# Fitting a minibinder around a response regulator's phenylalanine

A phenylalanine sits on one helix of this target, a response regulatory domain-containing protein from Sphingobacteriaceae. Its aromatic ring has both oily and acidic neighbours, so a binder meets two kinds of chemistry side by side.

The target sequence: MEKKVAVLEDDQDIRELVEFILSEAGFEVISYDRVARFWAGLRKAKPDLFLLDIMLPDGNGLDICKKLRSAQDTANIPIVVMSAAYDDVGSECVGSEFLKKPFNVSDLISRVQRLISEVGKKNR

The starting 70-residue minibinder: QPIDLAEATLAELDRLFDEAGGDPEALFARFPSLSKEDLAAFLNKPENAAVFAEPRLRSFLAEVARRRRQ

Folding the sequences together gives this model.
């Protein structure tokens, strides 16, 4: 079964290119353009990794990260945070990896692959 | 004159967009083979990461991705 990446990104072009890249790398991708849609879809999505933009029209990706970390069902799912405005979000979203825009696509893919693989090892 | 997206540089793509008068459809005509493999090859080059910061080029590539999902 393909590993699933949940992507929260409001820019349609970036969202579609990220979907394309991750799909070509073998991931199932479920994407959301709004925080409200993300929460509404989360329980059914059951993703293996979250890729979150910080700046969203209806919220903040760092607040979402904090909520995901506080919920037992999602606390151990890896999170990658994308931002043009921030270089390091470690103090605000502990245990998450930061990906600065513009990002290298091969770096995105290898980071997603590594993080999902590391969770699999821990859950054995 | 045909251009292979997989071999294009970001600067070449930007220049071609200007030559097309900023018209994405005119730019599509310059790429006789727009496969999803070509798009993936372009995007995976480290020097092309800056395309995500270039709104018109980003929009063009997103449209390529949409057309190749068919």
């Amino acid at each position: 079964m393909e590993k699933k990446v949940a992507v929260l990104e409001d820019d349609q072009d970036i969202r579609e290119l990220v979907e394309f890249i991750l799909s070509e790398a073998g991931f199932e991708v479920i994407s959301y353009d709004r925080v409200a849609r993300f929460w509404a879809g989360l329980r059914k999505a059951k993703p293996d990794l979250f890729l979150l933009d910080i700046m969203l029209p209806d919220g903040n990706g760092l607040d979402i990260c904090k909520k995901l970390r506080s919920a037992q069902d999602t606390a151990n799912i890896p999170i990658v945070v994308m931002s043009a405005a921030y270089d390091d979000v470690g103090s605000e979203c502990v245990g998450s990896e930061f990906l600065k825009k513009p990002f290298n696509v091969s770096d995105l893919i290898s980071r997603v692959q590594r993080l999902i693989s590391e969770v699999g090892k821990k859950n054995r | 004159q045909p251009i292979d997206l997989a071999e294009a540089t970001l600067a070449e793509l930007d220049r071609l967009f200007d030559e097309a008068g900023g018209d994405p459809e005119a730019l599509f005509a310059r790429f006789p083979s727009l496969s999803k493999e070509d798009l993936a090859a372009f995007l995976n080059k480290p020097e092309n990461a800056a395309v995500f910061a270039e709104p018109r080029l980003r929009s063009f590539l997103a449209e390529v991705a949409r057309r190749r999902r068919q």

That phenylalanine is F20. The target's helix also carries nonpolar I14, L17, V18 and I21, along with acidic D13, E16 and E24. Nearby, a target loop containing P102, F103 and N104 leads into a helix at V105 and S106. The binder approaches this site with its helices 3, 4 and 5.

All structures and binding outcomes here are computed rather than measured. Each mutant is made from, and compared with, the baseline, meaning the best design so far.

## Helix 3 and the aromatic ring

With K36I in the binder, predicted affinity falls. The lysine, on helix 3, lies against the target's F20 and forms a salt bridge with E24. Isoleucine keeps the ring contact but has no charge, so the missing bridge is the likely cost.

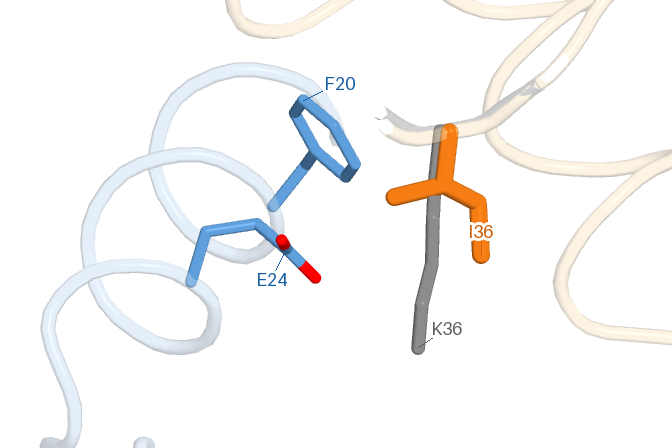
K36I beside target F20 and E24, with the old side chain gray, the new one orange and target residues blue. The close-ups each come from a single predicted structure, whose polar contacts are dashed; the text follows the consensus of the predictions, so the two can differ.

Combining K36N, L39E and L43A makes the modelled interaction far weaker. All three original helix 3 residues touch the target's F20, and L43 also reaches I21. The mutant has no reliable docked position, plausibly because polar or smaller side chains strip away the ring's nonpolar cover.

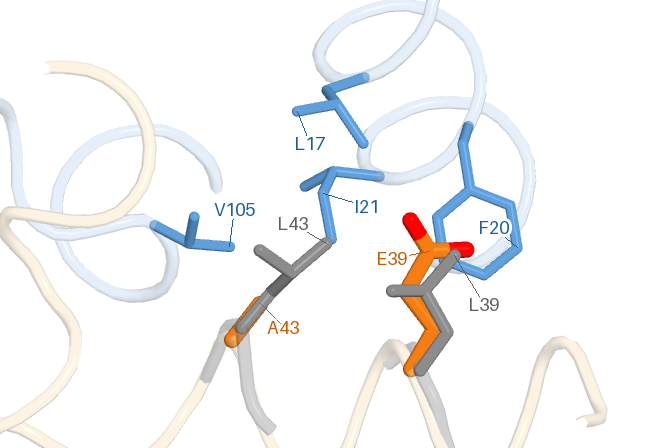
L43A and L39E, laid onto the earlier design's pose, with target L17, F20, I21 and V105.

## Across the binding face and beyond it

A49E, A50L and L61E together are expected to hurt badly. The two helix 4 alanines only graze the target's loop around P102, while L61 on helix 5 rests on target L17. A charge against that leucine could be costly, but the mutant's placement is uncertain and no replacement can be singled out.

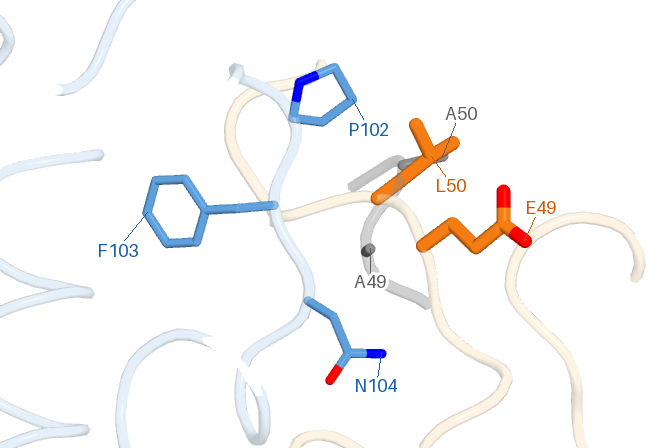
A50L and A49E near target P102, F103 and N104.

Predicted affinity drops steeply for A49F, A50F and A62L. The alanines at 49 and 50 skim the target's loop, and A62 on helix 5 sits against target D13. All three become much bulkier, and no convincing complex emerges, perhaps because the surfaces no longer fit.

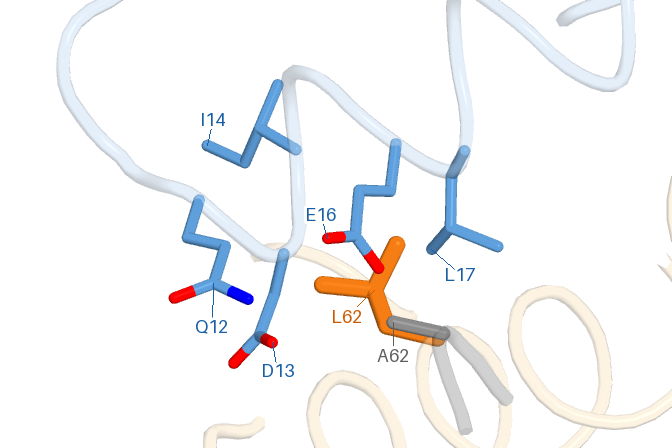
A62L, laid onto the earlier design's pose, with target Q12, D13, I14, E16 and L17.

L39V, on helix 3, weakens the modelled interaction. Valine still touches the target's F20, but binder L43 loses its contact with that ring, and binder R66 stops lying against target E16. The shorter, branched side chain may change how other residues settle.

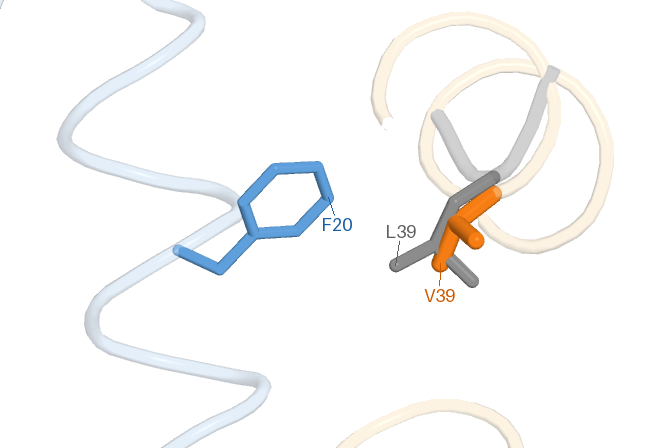
L39V next to target F20.

The mutant carrying L43Y, F52L and R58N suffers a large loss in predicted affinity. In the baseline, L43 meets target F20 and I21, F52 on helix 4 meets L17, F103 and V105, and R58 on helix 5 forms a salt bridge with D11. Losing a ring and a charge could explain why the mutant cannot be placed with confidence.

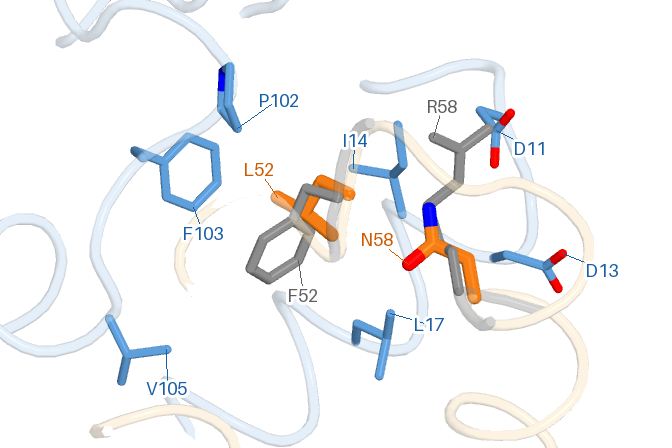
F52L and R58N among target D11, D13, I14, L17, F103 and V105.

A8V leaves predicted affinity about level. This binder loop position makes no lasting target contact as either alanine or valine, and the replacement is not kept.

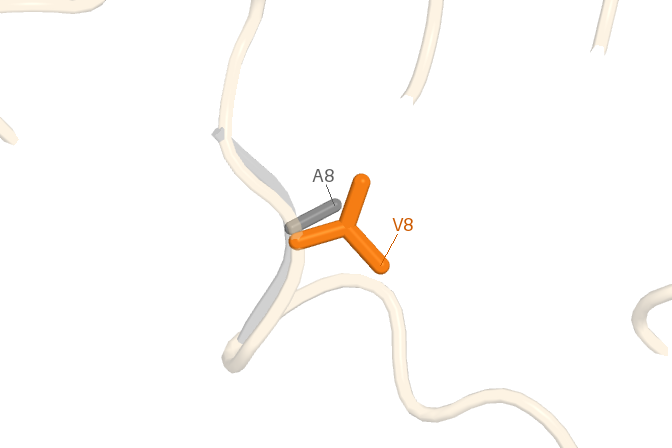
A8V, with no target residue close enough to draw.

A62P is expected to hurt severely. Alanine fits against the target's D13, whereas the proline mutant finds no dependable binding arrangement. Proline lacks the backbone NH needed for helical hydrogen bonding, so it probably distorts helix 5.

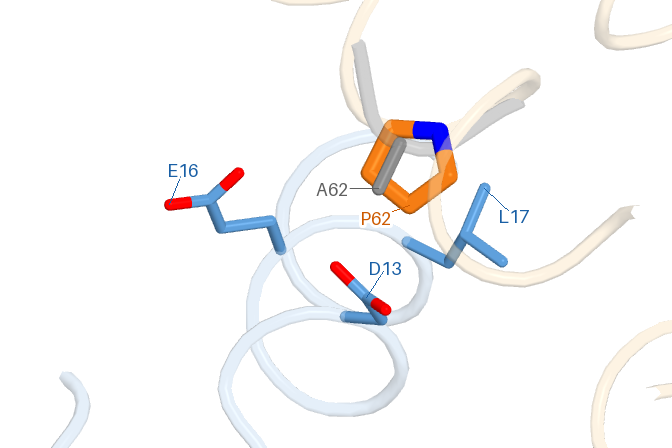
A62P beside target D13, E16 and L17.

## Helix 4 and the target's loop

With A49Q, the modelled interaction gets much stronger. Where alanine only brushes the target's loop, glutamine lies against N104 and hydrogen-bonds to both the backbone and side chain of S106. Its own backbone also bonds to that of target V105. An amide can donate and accept hydrogen bonds, which seems to suit this junction of loop and helix.

Other contacts shift too. Binder F52 trades target V105 for V18 and I21, binder S59 gains a hydrogen bond to D13, and binder R58 lets go of D11 and D13. This mutant becomes the baseline.

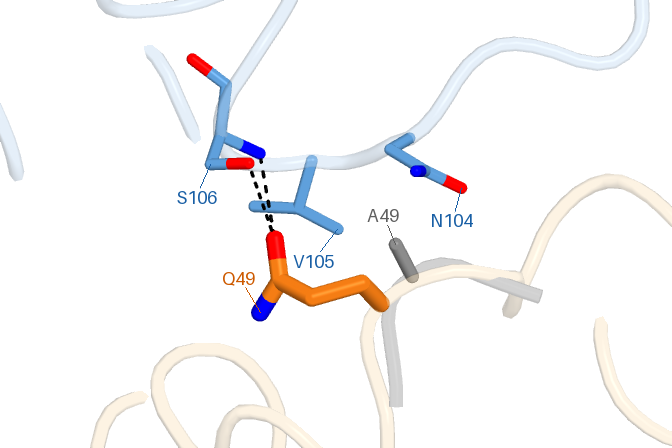
A49Q with target N104, V105 and S106, the old binder laid onto the new pose.

## The scaffold and the helix contacts

L10P sends predicted affinity sharply down. Neither residue at this helix 1 position holds on to the target, yet binder R58 loses target I14 and binder S59 loses its bond to D13. Proline may disturb the fold that supports helix 5.

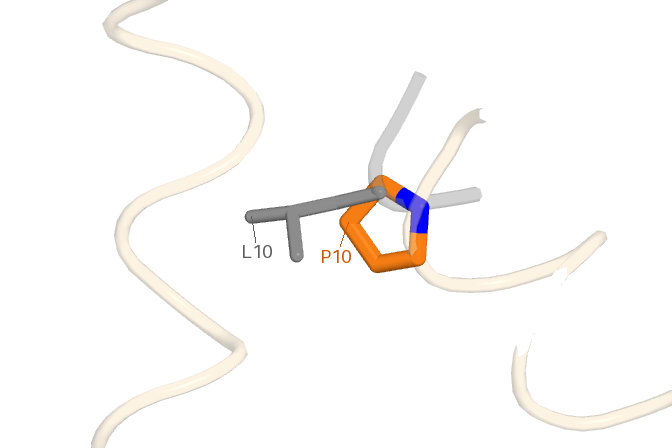
L10P, with no target residue within drawing range.

A40R, A62I and R69V together leave the modelled interaction much weaker. In the baseline, A40 nestles against target F20 and E24, A62 against D13 and L17, and R69 pairs with E19. Crowding at the alanine sites and a lost salt bridge are both possible causes, though the mutant yields no trustworthy structure of the complex.

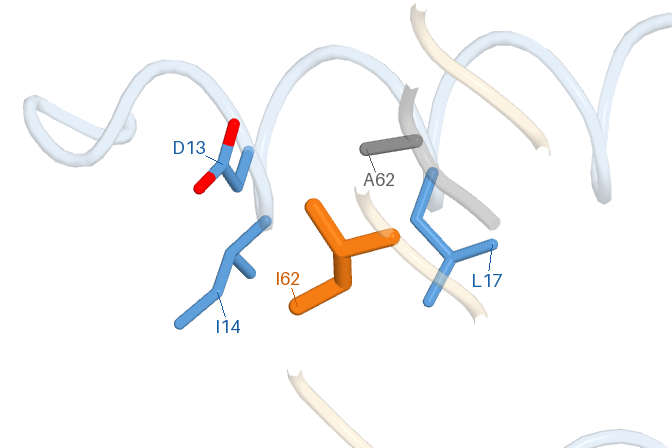
A62I near target D13, I14 and L17.

A large fall in predicted affinity follows A40K, L43V and R58E. The original A40 and L43 help cover the target's F20, while R58 lies along I14 and L17. How the mutant docks is unresolved, but glutamate at 58 might be repelled by the target's nearby D11 and D13.

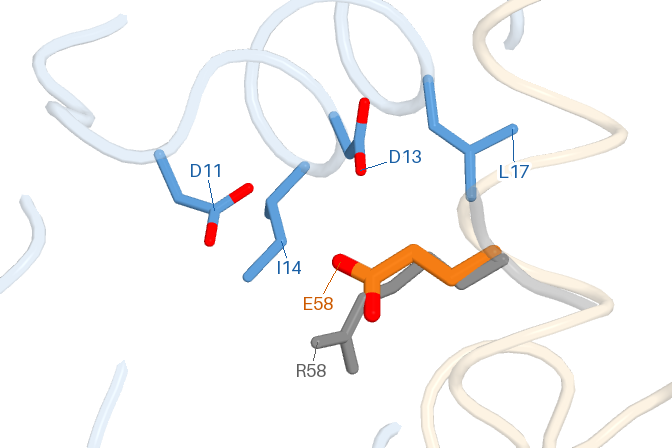
R58E with target D11, D13, I14 and L17.

L43Y alone makes little difference to the modelled interaction. Tyrosine keeps leucine's contacts with target F20 and I21 and adds V105. Binder Q49 and V51 gain packing against S106 and V105 respectively, while binder A40 loses F20. Gains and losses may cancel, and leucine stays.

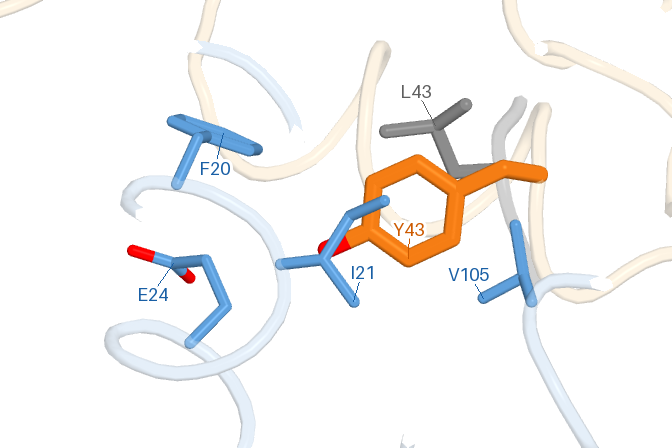
L43Y among target F20, I21, E24 and V105.

## The loop contact and the supporting fold

Q49E is expected to hurt greatly. Glutamate touches the target's F103 and N104 and bonds to the N104 backbone, but glutamine's hydrogen bonds to V105 and S106 disappear. Binder F52 returns to V105 and leaves I14, V18 and I21, while binder R58 recovers its salt bridge with D11. Since the two side chains are nearly the same size, the neutral amide appears to be what matters.

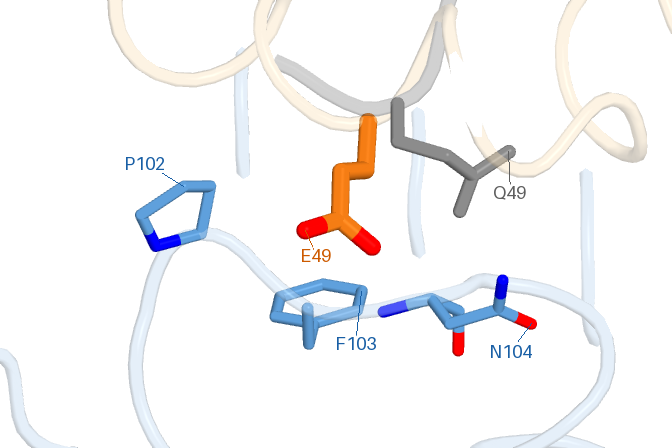
Q49E with target P102, F103 and N104, the old binder laid onto the new pose.

Predicted affinity rises with the binder replacements F17L, A20V and L34Q. The first two lie in helix 1 and the third in a loop, and none makes persistent contact with the target before or after. Binder R69 even loses its salt bridge to target E19, so the contacts do not explain the gain. All three join Q49 in the baseline.

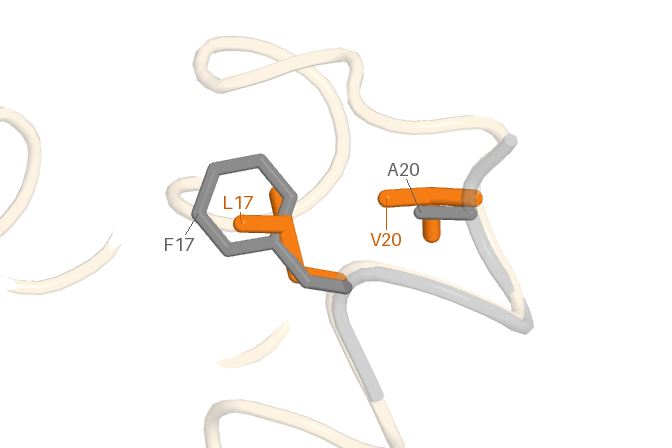
The binder's F17L and A20V, with no target residue near enough to show.

For A8I, A50N and R68Q, predicted affinity holds roughly steady. Binder positions 8 and 68 have no regular partner on the target, and asparagine at 50 grazes target N104 much as alanine does. None is carried forward.

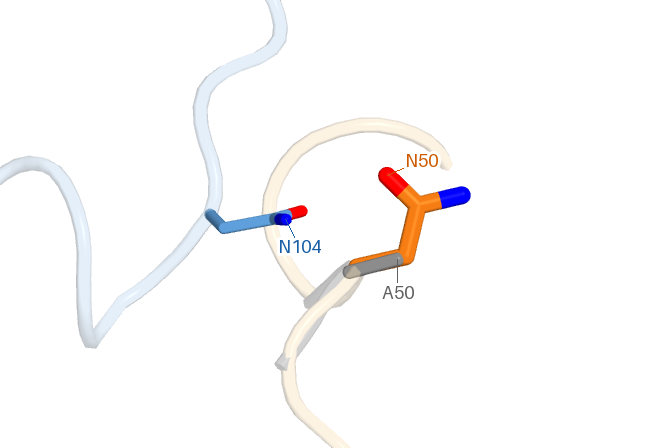
A50N beside target N104.

## Where helices 4 and 5 meet the target

The modelled interaction weakens greatly with Q49F, A50S and F52L. Phenylalanine at 49 still touches the target's N104 but gives up the hydrogen bonds to V105 and S106, and serine at 50 only skims P102. The F52 ring spans target I14, L17, V18, I21, P102 and F103, whereas leucine reaches just L17 and F103. Both lost bonding and thinner packing probably contribute.

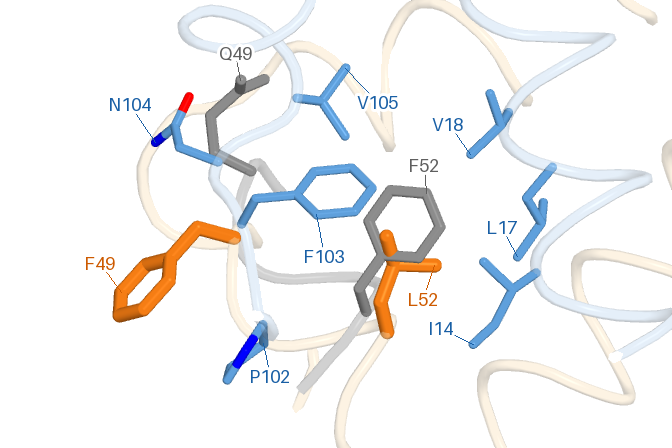
F52L and Q49F with target I14, L17, V18, P102, F103, N104 and V105.

N48Q, Q49M and R58W are together expected to do substantial harm. In the baseline, loop residue N48 brushes target V105, Q49 bonds to V105 and S106, and R58 rests on I14 and L17. Methionine cannot reproduce the amide's hydrogen bonds, and tryptophan may be too bulky, but without a credible docked model these remain guesses.

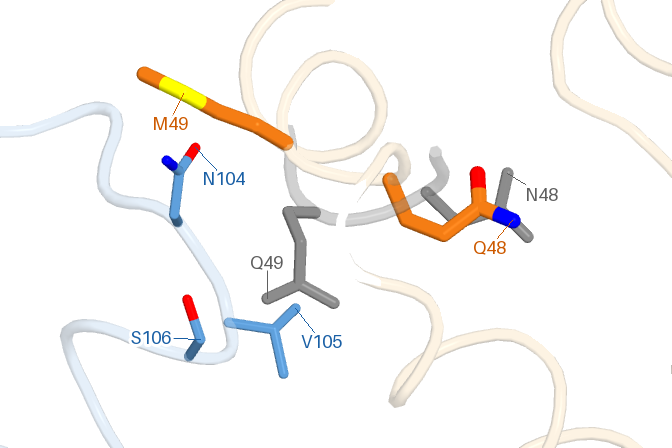
Q49M and N48Q, laid onto the earlier design's pose, with target N104, V105 and S106.

With L43I, F52V and R58L, predicted affinity falls a long way. Isoleucine at 43 retains target F20 and I21, and leucine at 58 keeps I14 and L17 while adding D13. Valine at 52, however, holds only F103, and binder A62 loses target L17. The missing ring is the leading suspect, though it is never removed on its own.

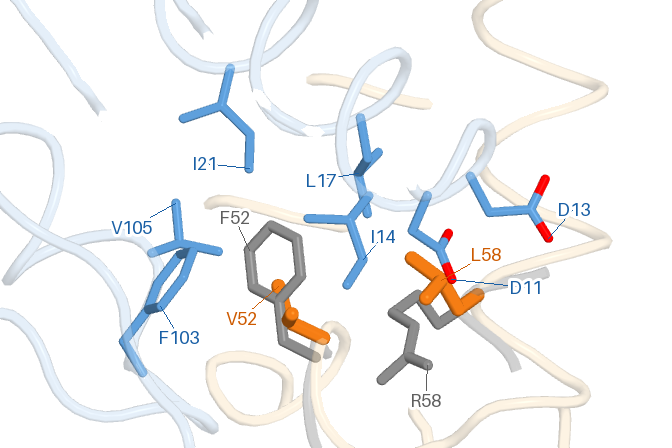
F52V and R58L among target D11, D13, I14, L17, I21, F103 and V105.

## The whole interface

The best design carries F17L, A20V, L34Q and A49Q. Its predicted affinity is far above that of the start, and its interface is modelled with confidence.

Its sequence: QPIDLAEATLAELDRLLDEVGGDPEALFARFPSQSKEDLAAFLNKPENQAVFAEPRLRSFLAEVARRRRQ

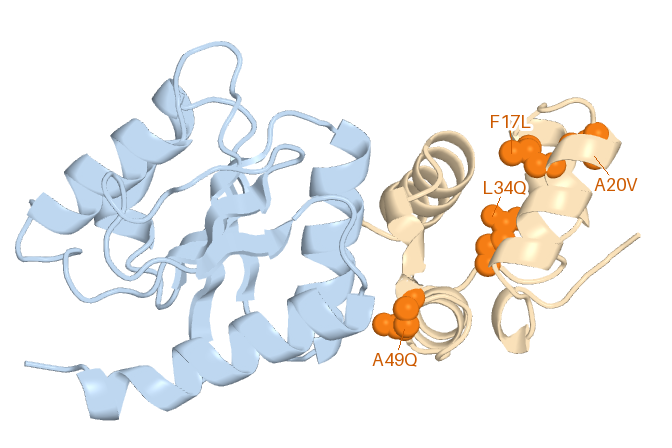
The final complex, with the target pale blue, the binder pale orange and side chains that differ from the start as orange spheres.

The predictions most clearly favor glutamine at binder position 49, hydrogen-bonded to the target at V105 and S106. Alanine and glutamate both fare much worse. They also appear to favor phenylalanine at 52, bridging the target's nonpolar helix face and its loop, although that evidence comes from combined replacements.

Around the target's F20, the favored binder offers leucine at 39, leucine or tyrosine at 43, and lysine at 36 to pair with target E24. Small alanines at binder 40, 62 and 65 sit close against the target's helix. Binder R58 and L61 cover target L17, while S59, R66 and R69 supply polar and positive partners for target D13 and E16.

The predictions disfavor proline at helical positions 10 and 62, isoleucine in place of the charged K36, and shortening L39 to valine. More tentatively, they argue against bulk at 40 and 62, a smaller side chain at 52, and acidic residues at 39, 58 or 61, which face a target surface that is oily in the middle and already negative at its edges.